Client: The target is a bacterial type II secretion system protein GspG C-terminal domain-containing protein.

Target sequence: MKKFIIIFLIVLSFVSCSRKTKETYTKTVPNLPKKAKVLSDLVKLRTSLNSYKIQHNDSLPSSLSDFKLELYYKTDEYFVENGTVKSKHFPSL

Starting nanobody, numbered sequentially along its chain: QVQLVESGGGLVQAGGSLRLSCAASGFTGILDWMRWYRQAPGKEREWVAAIRRRDGDAYYADSVKGRFTISRDNAKNTVYLQMNSLKPEDTAVYYCNVIIRPPGRLDVVYWGQGTQVTVSA

Here is the predicted structure of the unmutated complex.
Amino acid sequence: MKKFIIIFLIVLSFVSCSRKTKETYTKTVPNLPKKAKVLSDLVKLRTSLNSYKIQHNDSLPSSLSDFKLELYYKTDEYFVENGTVKSKHFPSL
Amino acid sequence: QVQLVESGGGLVQAGGSLRLSCAASGFTGILDWMRWYRQAPGKEREWVAAIRRRDGDAYYADSVKGRFTISRDNAKNTVYLQMNSLKPEDTAVYYCNVIIRPPGRLDVVYWGQGTQVTVSA
């Protein structure tokens, strides 16, 4: 009984540690500067917007969230201006 | 109709300070972001700073970091730009800009008329 309890606690700690290690490793992979994360999102959004415009006679979507993209920031951080996607945080990009 | 009223521009010596204000009114929907841009003679308009109204999260162009501070007063729908350690290179017309989110529609951008800032050597 003591041996099984010890093994069970070690396994739980190891699983918890492994989960924290994976989550920590993911979070400790060099965190991109905010500007670089925004630029990555803009590339995805601009590509999707351009495809949408080609398919829809240059019309714009009702929302950027319709693209269902995996972004660093939520789509409400971005907007459409002059037929392209701009960042509210970094409009120069 | 949406109105943006800018003030606080003027002439100042290098090393001096100015505070710009811009009050937004007459909009429908959510006032989401308030921003400052500038345009120097013979140059393209460039972004200077931005602030999210909801939480006051603020962002700056590299050329003004540490010298300029953007802030807002939510009760007045007003954005401010505190400009310190001014340089002749900061001479420009400064434009206020807002992003409004109408219900169920894409965001809309409104521009102010601009206020002149002149920094003498």
């Amino acid at each position: 009984m003591k041996k099984f309890i010890i093994i069970f606690l070690i396994v739980l700690s190891f699983v918890s540690c492994s989960r924290k290690t994976k989550e920590t490793y993911t979070k400790t992979v060099p965190n991109l500067p905010k500007k670089a994360k925004v630029l990555s999102d803009l590339v995805k959004l601009r590509t999707s917007l351009n495809s949408y415009k080609i398919q829809h006679n240059d019309s714009l979507p009702s929302s950027l969230s319709d693209f269902k993209l995996e972004l660093y920031y939520k789509t409400d951080e971005y907007f459409v201006e002059n037929g392209t996607v701009k960042s509210k945080h970094f409009p120069s990009l | 109709q949406v109105q943006l009223v800018e003030s606080g521009g003027g002439l100042v010596q290098a090393g001096g300070s100015l505070r710009l204000s811009c009050a937004a009114s007459g909009f429908t929907g959510i006032l989401d972001w308030m921003r400052w841009y500038r345009q120097a003679p013979g140059k393209e308009r460039e972004w200077v700073a931005a602030i999210r109204r909801r939480d006051g999260d603020a962002y700056y162009a590299d050329s003004v970091k540490g010298r300029f501070t953007i802030s807002r007063d939510n009760a007045k729908n007003t954005v401010y730009l505190q400009m310190n350690s001014l340089k002749p290179e900061d001479t420009a017309v400064y434009y206020c800009n807002v992003i409004i989110r109408p219900p169920g529609r894409l965001d809309v951008v409104y521009w102010g008329q601009g206020t002149q800032v002149t920094v003498s050597a």

Consultant: All structures and binding changes here are computed predictions, and none has been confirmed by measurement.

Client: What does I99V do in the nanobody's CDR3?

Consultant: The starting design cannot be placed reliably on the target, so I99 has no assignable partners. The mutant is disfavored by the calculation. Valine trims away a little hydrophobic surface, but the placement stays too uncertain to show whether that matters.

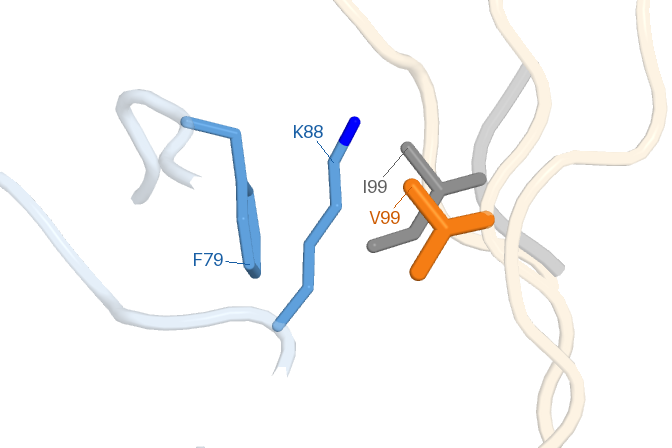
I99V with target F79 and K88, showing the old side chain in gray, the new one in orange and target residues in blue. Here and below, any dashes link polar atoms that lie close in one sampled model; a bond that most other predictions lack is treated as absent in the text.

Client: What about reversing a CDR1 charge with R35E?

Consultant: R35's partners are likewise unknown. The substitution is predicted to impair binding. No dependable binding mode emerges, so a preference for positive charge here is only a guess.

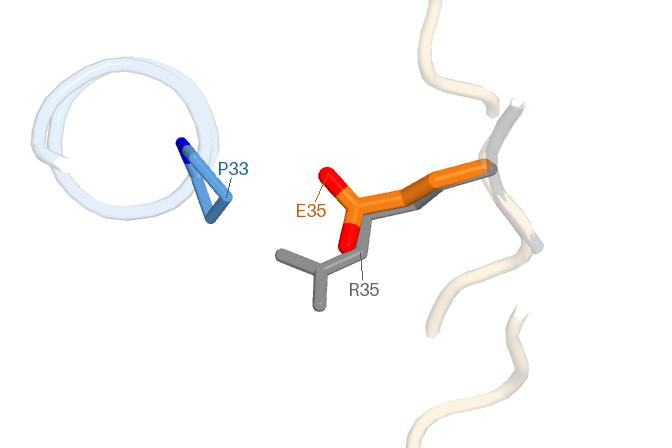
R35E with target P33, the old binder superimposed on the new pose.

Client: And R101N, in CDR3?

Consultant: R101 has no trustworthy contacts to compare. This mutant underperforms the starting design in silico. Asparagine is shorter and neutral, but the unsettled complex offers no explanation.

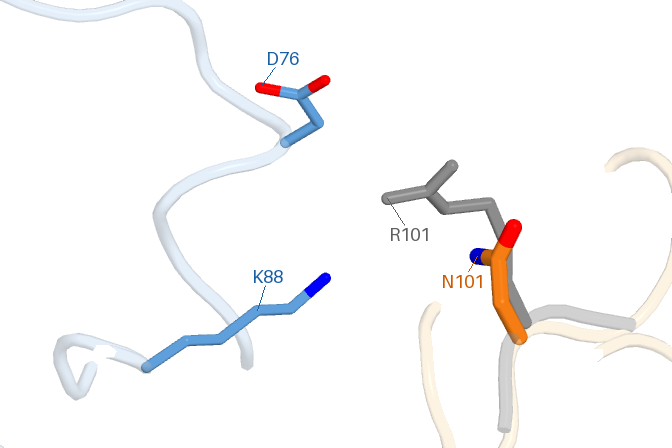
R101N with target D76 and K88.

Client: Does the conservative D32E in CDR1 matter?

Consultant: What D32 touches at the start is unclear. The change is computed to be unfavorable. The docking remains doubtful, though with the charge preserved, the extra length may be the problem.

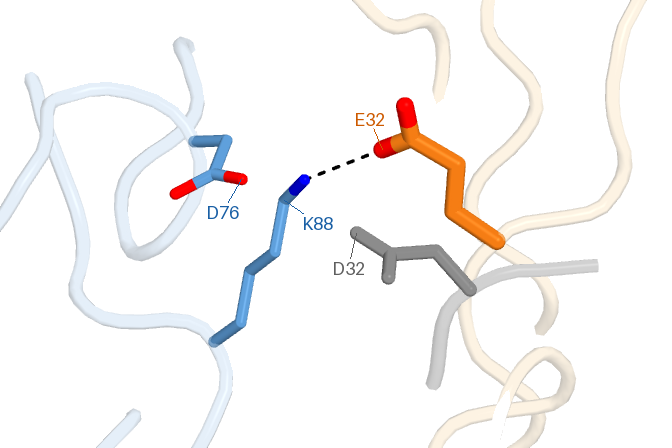
D32E with target D76 and K88.

Client: How does R105K fare in CDR3?

Consultant: R105 has no defined partner. Predicted binding is essentially unchanged, and the starting design stays. Lysine's contacts are also unresolved, but it keeps the positive charge, which may suffice.

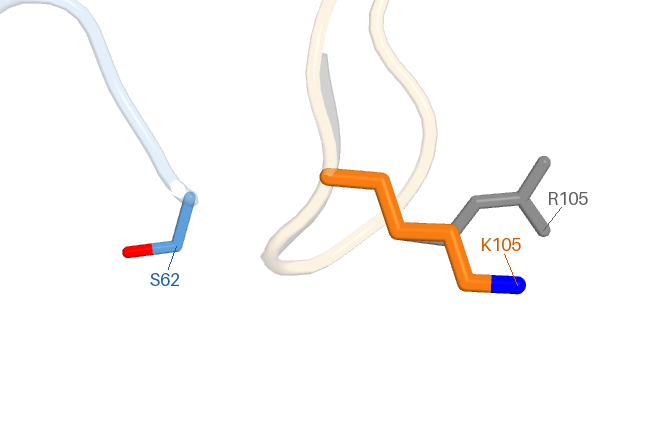
R105K with target S62.

Client: Back at position 101, what does R101S do?

Consultant: It replaces the same unplaced arginine, and the calculation finds about no difference, so it is not kept. S101 just grazes target K88, apparently too lightly to add anything.

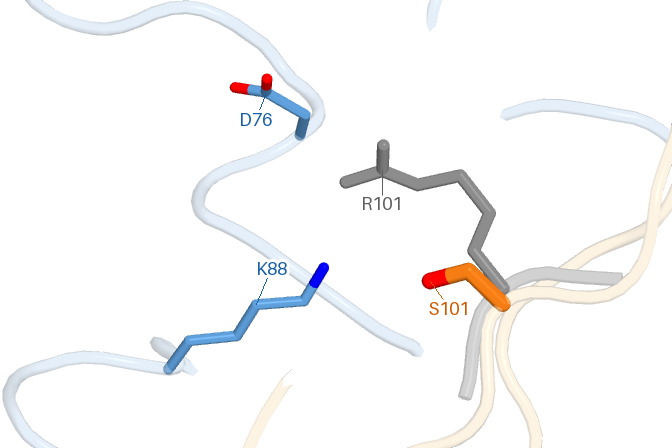
R101S with target D76 and K88.

Client: What about an aromatic ring in CDR3, with D107Y?

Consultant: D107's contacts cannot be read from the starting model. Tyrosine is predicted to diminish binding. With the mutant's orientation also uncertain, either added bulk or lost charge could be responsible.

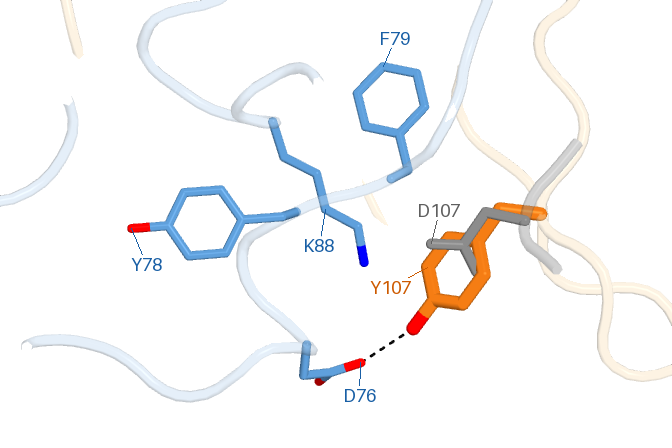
D107Y with target D76, Y78, F79 and K88.

Client: And removing that side chain, with D107G?

Consultant: Against the same poorly defined aspartate, glycine is disfavored by the calculation. No reliable contacts appear. Bulk cannot be the cause here, which points toward lost charge or a looser loop.

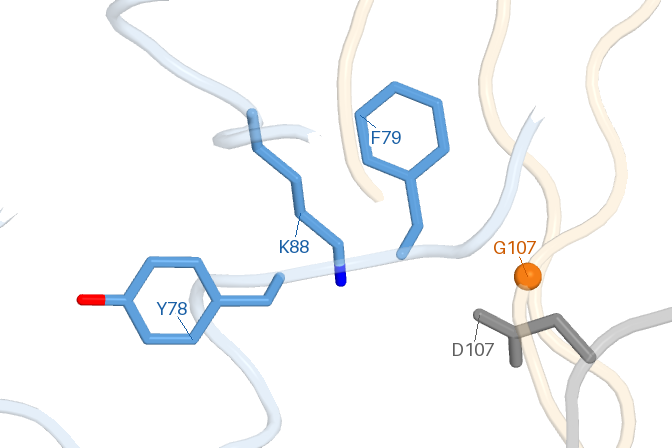
D107G with target Y78, F79 and K88.

Client: What if it stays small and polar, as in D107S?

Consultant: Serine also underperforms that aspartate in silico. The complex is still unresolved, but the result suggests that a hydroxyl cannot stand in for the carboxylate.

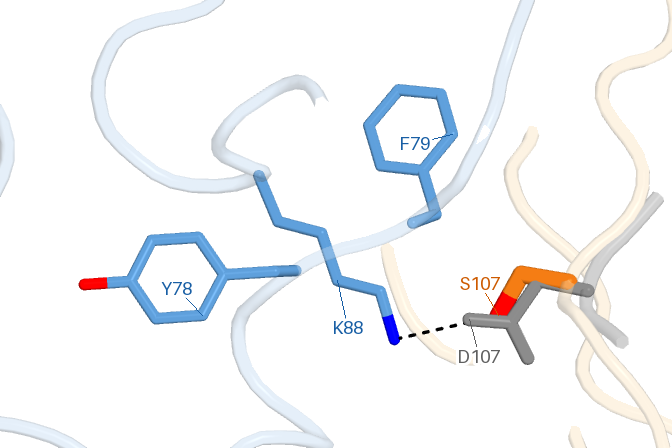
D107S with target Y78, F79 and K88.

Client: How about serine nearby in CDR3, with R105S?

Consultant: R105 still has no known contacts, and this substitution is computed to be unfavorable. Serine gains no clear partner. Since lysine is tolerated, length or positive charge may count here.

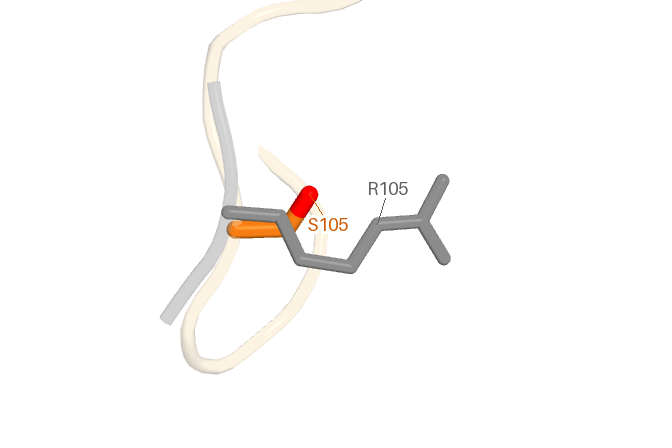
R105S, with no target residue near enough to draw.

Client: What happens with D107W?

Consultant: Exchanging the unplaced aspartate for tryptophan is predicted to impair binding, again without a credible docking. Large and small neutral replacements all lose ground, so the acid itself probably matters.

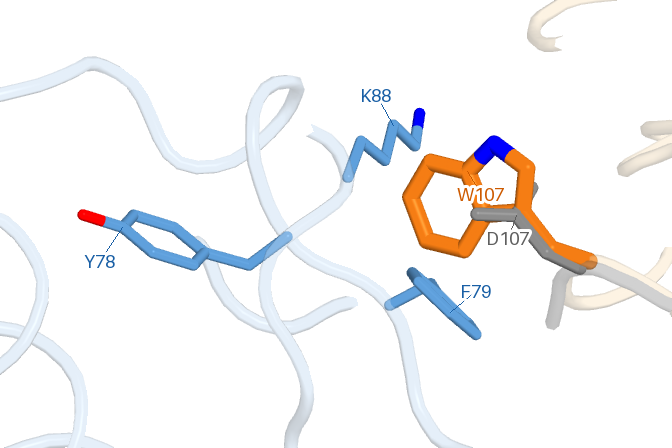
D107W with target Y78, F79 and K88, the old binder superimposed on the new pose.

Client: And R101K, in CDR3?

Consultant: The comparison is again with an arginine whose partners are undefined. Lysine is predicted to improve binding, and this mutant becomes the best design so far. K101 lies near target K88, where like charges would ordinarily repel, so that contact does not explain the gain. Nor does shortening alone, given the serine and asparagine results.

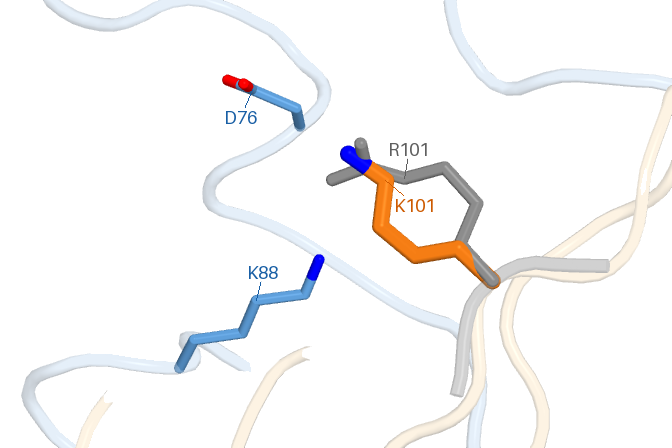
R101K with target D76 and K88.

Client: With R101K carried forward, what does L106F do?

Consultant: L106, in CDR3, nestles against target L60, S62, S63 and V80. Phenylalanine is strongly disfavored by the calculation, and leucine stays. The nanobody can no longer be placed with confidence, suggesting that this patch accepts a branched aliphatic side chain but not a larger, rigid ring.

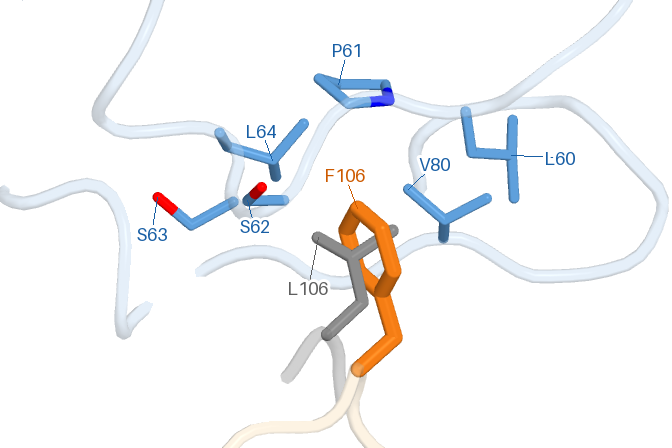
L106F with target L60, P61, S62, S63, L64 and V80.

Client: What about R52A, in CDR2?

Consultant: R52 forms a hydrogen bond with H89 in a target loop. Alanine is predicted to boost binding, and it joins R101K in the best design so far. A52 makes no lasting target contact, so the benefit is presumably indirect. A long, charged side chain may cost more in crowding or desolvation than its hydrogen bond returns.

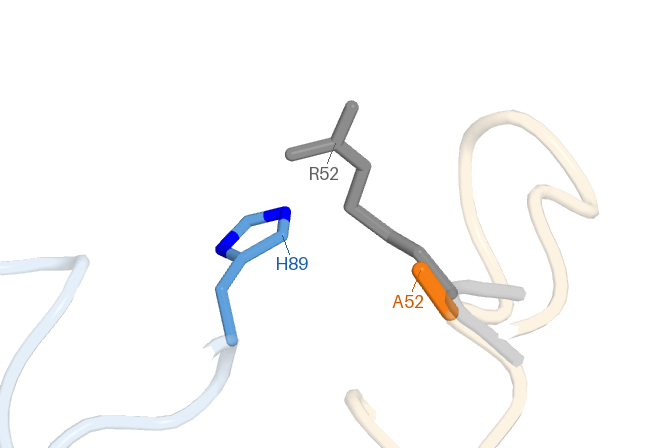
R52A with target H89.

Client: On that background, how does G104L fare?

Consultant: G104, in CDR3, only brushes target S62. The mutant underperforms in silico and is dropped. Leucine makes the same marginal contact, so it may sacrifice glycine's backbone freedom without gaining any packing.

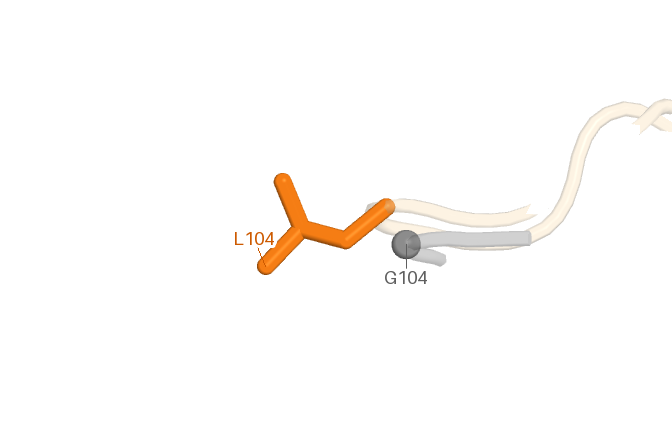
G104L, with no target residue near enough to draw.

Client: And Y59R, in CDR2?

Consultant: Y59 rests against target H89 and hydrogen-bonds to it. Arginine is predicted to improve binding greatly and is added to the best design so far. R59 still leans on H89 but lacks the hydrogen bond. Elsewhere, binder D57 gains a hydrogen bond to target H89, binder R35 forms a salt bridge with target E81, and binder D32 settles against target K88. Replacing tyrosine may let the whole nanobody seat better.

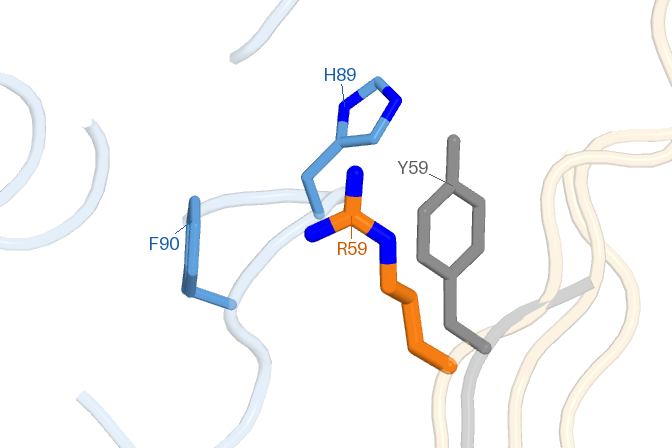
Y59R with target H89 and F90.

Client: What does R59L do at that same position?

Consultant: R59 lies against target H89. Leucine leaves computed binding about level, so arginine is retained. L59 packs against the same histidine, suggesting that the earlier gain owes more to replacing tyrosine than to adding positive charge.

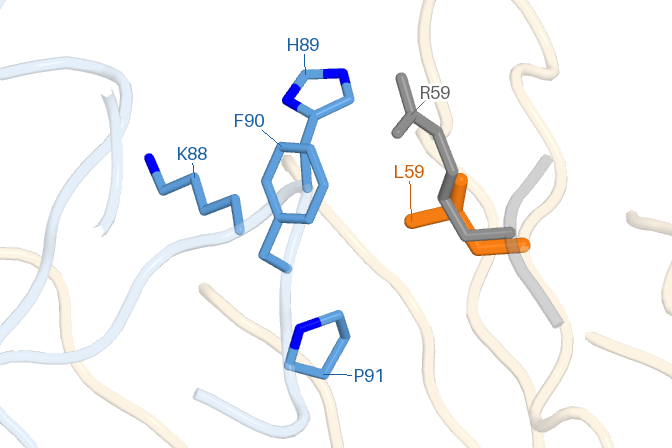
R59L with target K88, H89, F90 and P91.

Client: And D57Y, also in CDR2?

Consultant: D57 holds a hydrogen bond to target H89. The substitution is computed to be unfavorable. Y57 trades that bond for packing on H89, while binder R59 gains a hydrogen bond to the histidine's backbone. Those contacts apparently do not make up for the compact carboxylate.

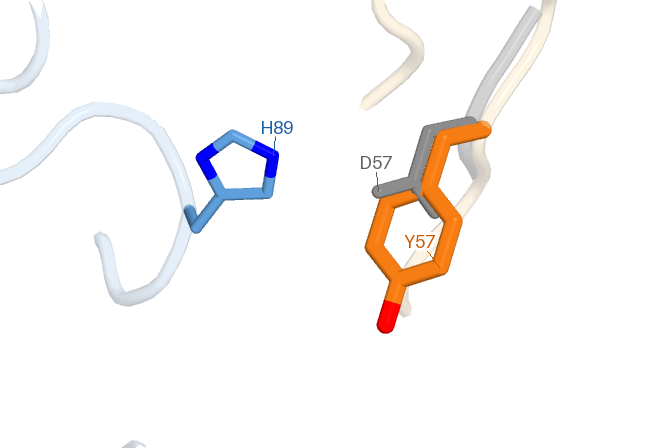
D57Y with target H89.

Client: Which design comes out best overall?

Consultant: R52A+Y59R+R101K, which far outperforms the starting design in silico and has a confidently predicted interface.

Its sequence: QVQLVESGGGLVQAGGSLRLSCAASGFTGILDWMRWYRQAPGKEREWVAAIARRDGDARYADSVKGRFTISRDNAKNTVYLQMNSLKPEDTAVYYCNVIIKPPGRLDVVYWGQGTQVTVSA

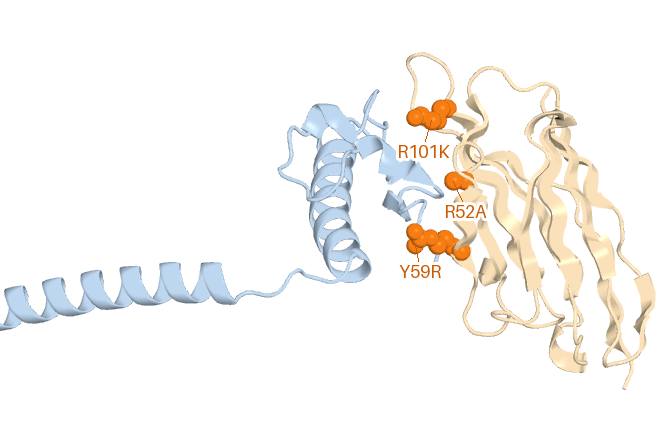
The whole final complex, with the target in pale blue, the binder in pale orange and the side chains of R52A+Y59R+R101K as orange spheres.

Client: What does this target want from a binder?

Consultant: The predictions favor acids around target K88. Binder D32 and D107 both form salt bridges with it in the final model, which may explain why lengthening the first or neutralizing the second is disfavored. Target E81 pairs with the positive charge of binder R35 and takes a hydrogen bond from framework W111. Target H89 is held by a hydrogen bond from binder D57 and packing from W33 and position 59, where arginine or leucine serves.

Hydrophobic contacts complete the modelled interface. Binder I99, D107 and V109 cover F79 on a target strand, framework W47 meets target P91, and binder L106 fits against target L60, S62 and S63. The tryptophans and V109 are never varied, so their importance rests on the structure alone.

On the binder, the calculations also favor alanine at 52, lysine at 101, glycine at 104 and a basic residue at 105, although direct contacts explain little of that. They argue against charge reversal at 35, trimming I99, and the aromatic residues tested at 57, 59, 106 and 107.